The starting design is a 93-residue minibinder that rests its second and third helices against strands and loops of its target, a C-type lysozyme inhibitor domain-containing protein from Pseudoalteromonas.

Target sequence: MRVLVYFLLVGLIACSNNYQVSTINYKNLTKSQTFTLTSTCGDKVIAIKIEGYGNSTGSSVIHLMLNGEAYKSETLDGEFRFKWSGDWYSEKAIIRYIANSDSITNLTLSYRMECV

Starting design: SEEIKEELLKKARESVEFLEDAVEDLERLLEGADEEDREKIEILIAQIKRRLGVLRGAIEAAENGDFDEEDFRDAEMQADYLKNKYRFFRKEQ

Binder helix 2 runs along target residues D43 to I46 and reaches D87 and Y89. Helix 3 covers the target's L66, Y71 and Y89, with a salt bridge to K72. All structures and binding outcomes here are predictions drawn from modeled interfaces, not measurements.

## Design 1: position 46

Does replacing A with V at position 46 tend to improve or spoil binding?

Result: It greatly improves predicted binding, and this becomes the working design. Both side chains, on helix 2, only graze the target's V116. Valine offers more nonpolar surface, but the contacts do not explain so large a gain.

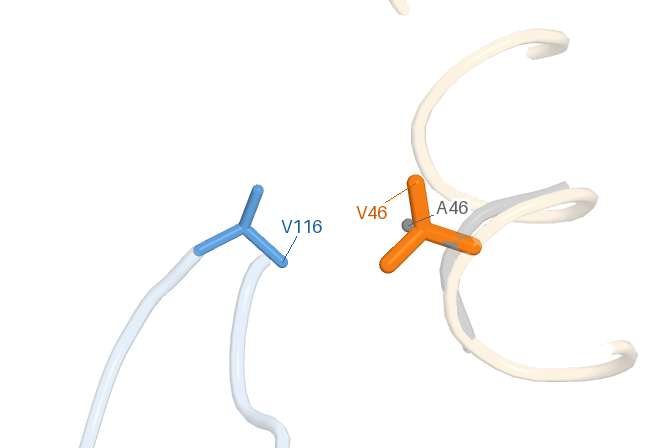
A to V at position 46, with the old side chain gray, the new one orange and target V116 blue. Throughout, dashed lines are the polar contacts of just the one model drawn; some don't hold up in repeat predictions, and the text doesn't count them.

## Design 2: positions 31 and 58

What would you expect from E to K at position 31 together with A to L at position 58?

Result: Expect stronger binding, probably; both replacements are carried forward. Neither position, on helices 1 and 2 respectively, keeps steady contact with the target before or after. The gain is unexplained and cannot be assigned to either alone.

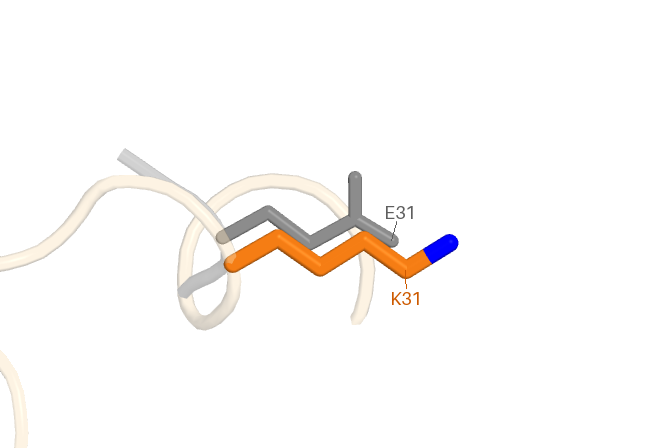
E to K at position 31, with no target residue near enough to draw.

## Design 3: position 50

Relative to the working design, would R to W at position 50 raise or lower binding?

Result: Lower it sharply, the prediction says. On helix 2, arginine lies against target I46 and forms a salt bridge with D87. Tryptophan still meets I46 and hydrogen-bonds to D87, suggesting that the lost charge or added bulk is costly.

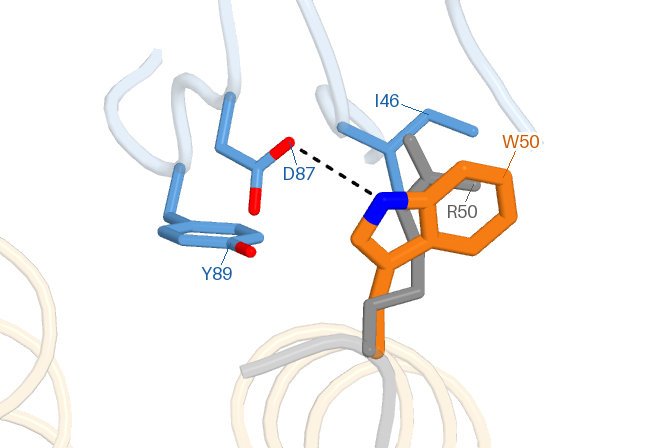
R to W at position 50, with target I46, D87 and Y89.

## Design 4: position 50

Is R to E at position 50 likely to help or harm binding?

Result: It is predicted to harm it greatly, and the binder cannot be placed with confidence. A plausible cause is that glutamate repels target D87, which arginine attracts.

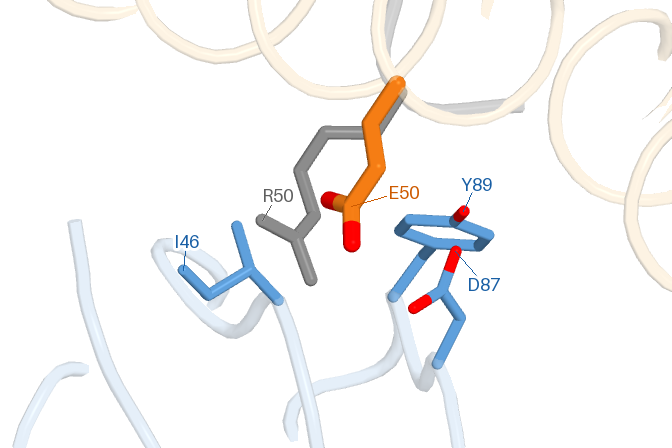
R to E at position 50, laid onto the working design's pose beside target I46, D87 and Y89.

## Design 5: position 81

What should happen with Y to D at position 81?

Result: Expect much weaker binding. This helix 3 tyrosine covers target L66, Y89 and S90, whereas aspartate reaches only L66. Binder K85 gains a hydrogen bond, but R51 and M77 lose contacts. A small, charged group seems ill suited to this largely nonpolar patch.

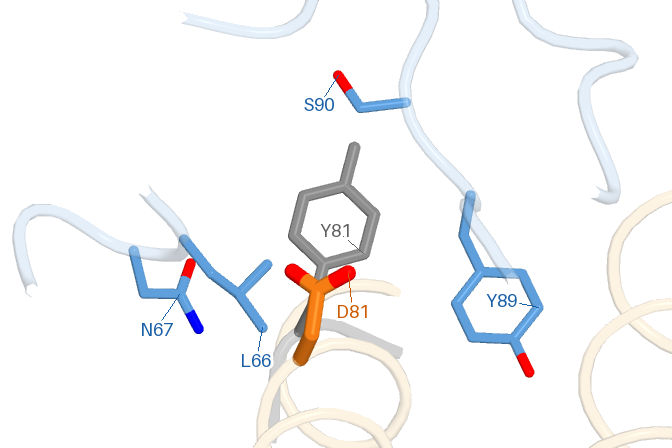
Y to D at position 81, with target L66, N67, Y89 and S90.

## Design 6: position 85

Would K to T at position 85 raise or lower binding?

Result: Neither; predicted binding stays about the same, and the working design keeps lysine. Threonine gives up this helix 3 position's salt bridge and hydrogen bond to target D43, so those links appear dispensable.

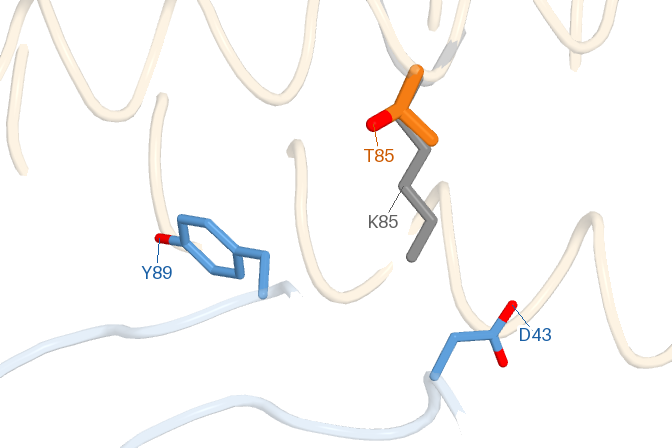
K to T at position 85, with target D43 and Y89.

## Design 7: positions 78 and 82

Do Q to S at position 78 and L to F at position 82 together improve or spoil binding?

Result: They badly spoil predicted binding, leaving no reliable pose. In the working design's helix 3, Q78 nestles among target L66, Y71 and Y89 and hydrogen-bonds to Y71 and the D87 backbone, while binder L82 touches target Y89. Serine may be too short or phenylalanine too large; their effects cannot be separated.

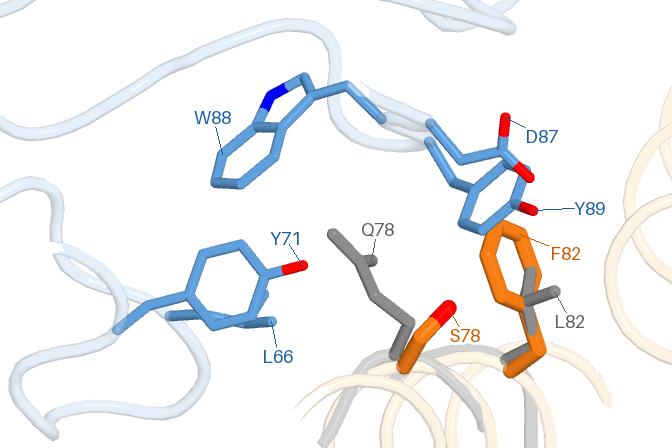
Q to S at position 78 and L to F at position 82, laid onto the working design's pose near target L66, Y71, D87 and Y89.

## Design 8: position 81

What would you expect from Y to F at position 81?

Result: Expect roughly unchanged binding, so tyrosine stays. Phenylalanine covers the same target residues, L66, Y89 and S90. Set beside the aspartate result, this suggests that the ring matters and the hydroxyl adds little.

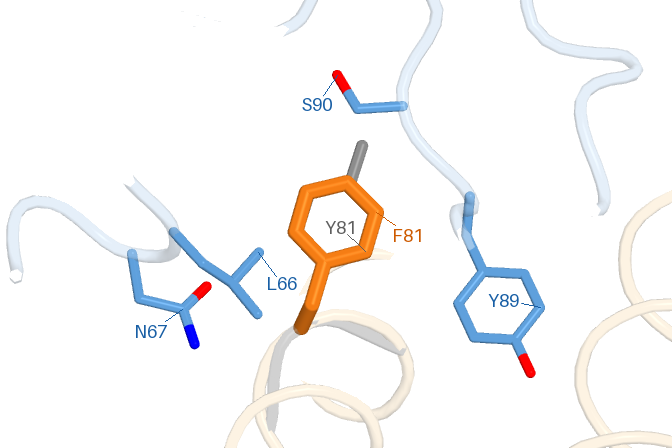
Y to F at position 81, with target L66, N67, Y89 and S90.

## Design 9: positions 43 and 77

Would I to Q at position 43, combined with M to L at position 77, raise or lower binding?

Result: Lower it greatly, according to the model. On helix 2, glutamine keeps isoleucine's contact with target K44 and adds D43. On helix 3, leucine retains target L66 and N67 but loses Y71. Binder R51 also lets go of target Y89, and binder D74 loses its salt bridge to target K72. Either replacement could be responsible.

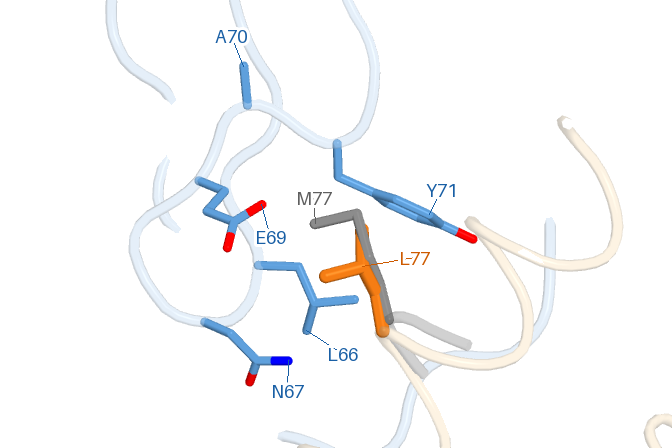
M to L at position 77, with target L66, N67, E69, A70 and Y71.

## Design 10: position 43

Does I to W at position 43 tend to improve or spoil binding?

Result: It severely spoils computed binding. Tryptophan keeps target K44 and reaches V116, but binder Q47 loses its hydrogen bonds to the target backbone, and binder R50 no longer rests on target I46. The large ring probably displaces its neighbors.

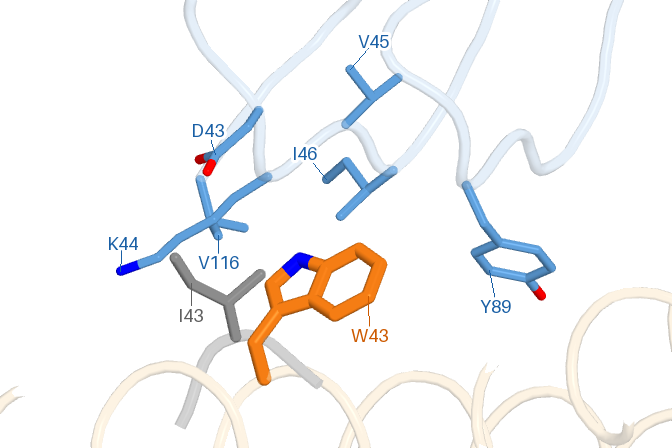
I to W at position 43, with target D43 to I46, Y89 and V116.

## Design 11: position 47

What should follow from Q to N at position 47?

Result: Expect weaker binding, likely. From helix 2, glutamine hydrogen-bonds to the backbone of target D43 and V45. Asparagine still touches target Y89 but loses those bonds, presumably because it is one carbon shorter. Binder R50 and R51 also shed contacts, though K85 gains a hydrogen bond.

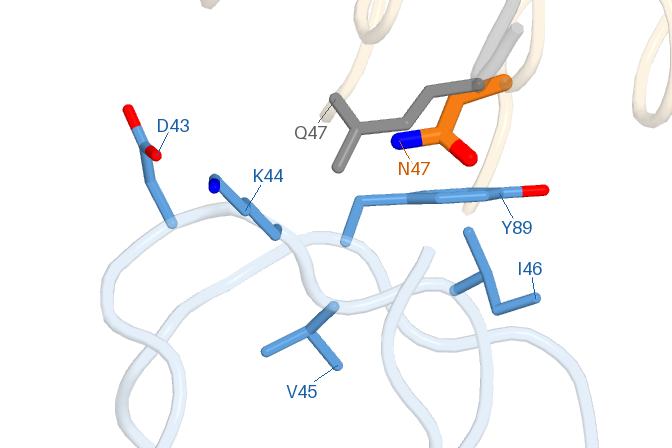
Q to N at position 47, with target D43 to I46 and Y89.

## Design 12: position 47

Relative to the working design, would Q to Y at position 47 raise or lower binding?

Result: Neither; modeled binding is about level, and glutamine stays. Tyrosine loses the bond to target D43, keeps the one to V45, and lies against V45, I46 and Y89. That broader contact may offset the loss, along with others at binder R51, M77 and Y81.

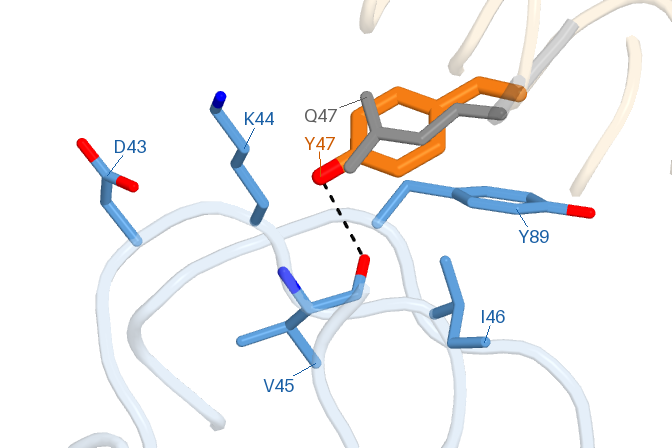
Q to Y at position 47, with target D43 to I46 and Y89.

## Design 13: position 47

Does Q to R at position 47 help or harm binding?

Result: It seems to do neither in the prediction, and is not kept. Arginine preserves glutamine's contacts and adds a salt bridge to target D43 and a bond to the Y89 backbone, while binder R51 stops leaning on target Y89. Reaching the target backbone appears more important than adding bonds.

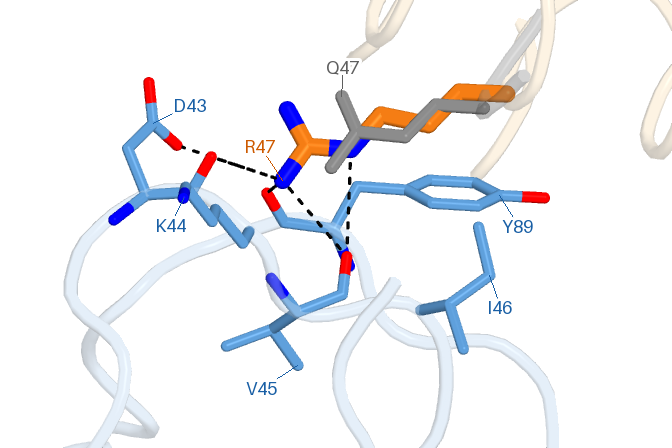
Q to R at position 47, with target D43 to I46 and Y89.

## Design 14: position 51

What would you expect from R to E at position 51?

Result: Expect far weaker binding, with no dependable pose. This helix 2 arginine pairs with target D87 and both touches and hydrogen-bonds to Y89. As at position 50, a negative charge near D87 is probably repelled.

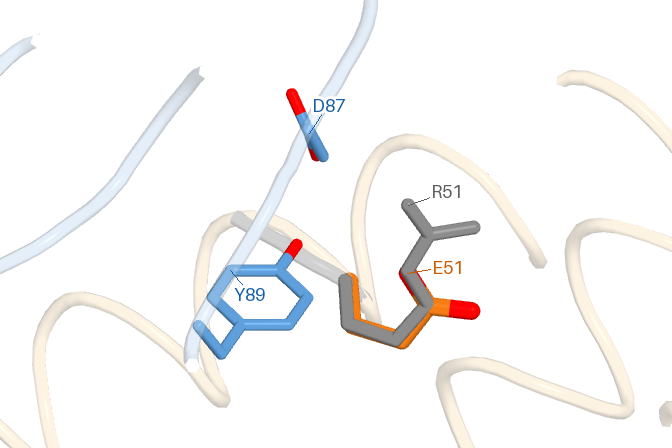
R to E at position 51, laid onto the working design's pose beside target D87 and Y89.

## Design 15: positions 74 and 82

Would D to N at position 74 plus L to A at position 82 raise or lower binding?

Result: Lower it steeply, by prediction. Neutral asparagine stays against target Y71 but loses the salt bridge to K72. Alanine loses leucine's contact with target Y89, as does nearby binder Q78, and binder R51 loses its hydrogen bond there. New contacts from binder Y81 and K85 apparently do not compensate. Neither helix 3 replacement can be singled out.

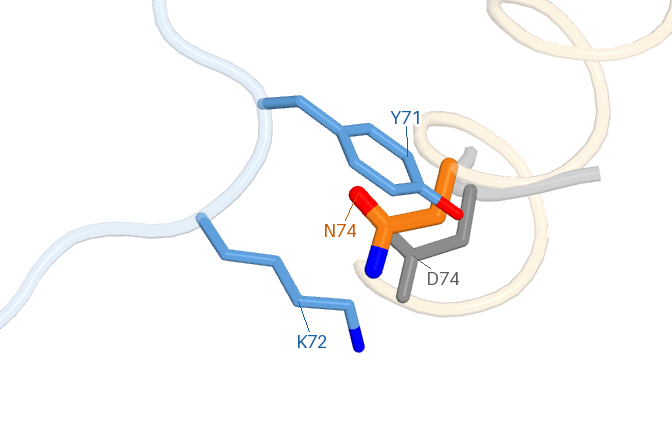
D to N at position 74, with target Y71 and K72.

## Design 16: position 51

Does R to H at position 51 tend to improve or spoil binding?

Result: It improves predicted binding and is kept. Histidine gives up the salt bridge to target D87 but still touches and hydrogen-bonds to Y89. Binder I43, V46 and Q47 gain contacts with target D43, V116 and the Y89 backbone, respectively, so the compact ring may let helix 2 settle closer.

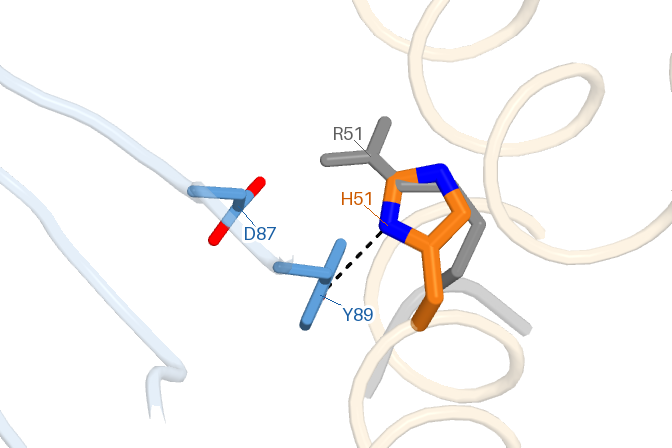
R to H at position 51, with target D87 and Y89.

## The design and its target

The overall best is design 16, predicted to bind far better than the start. It carries K31, V46, H51 and L58.

Final sequence: SEEIKEELLKKARESVEFLEDAVEDLERLLKGADEEDREKIEILIVQIKRHLGVLRGLIEAAENGDFDEEDFRDAEMQADYLKNKYRFFRKEQ

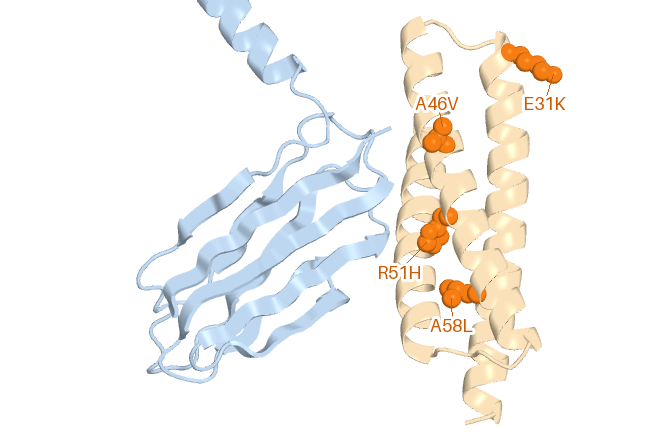
The final complex, with the target pale blue, the binder pale orange and side chains that differ from the start as orange spheres.

The predictions favor a binder that surrounds target Y89 from both helices. On helix 2, they favor isoleucine over tryptophan at 43, valine at 46, a side chain long enough to bond to the target backbone at 47, arginine at 50 facing target D87, and histidine at 51.

On helix 3, they favor an aromatic ring at 81, while the lysine at 85 appears optional. They also support keeping binder D74, M77, Q78 and L82 against target L66, Y71, K72 and Y89, though that evidence comes only from paired replacements. They argue against acidic residues at 50, 51 or 81, tryptophan at 43 or 50, and a shortened side chain at 47.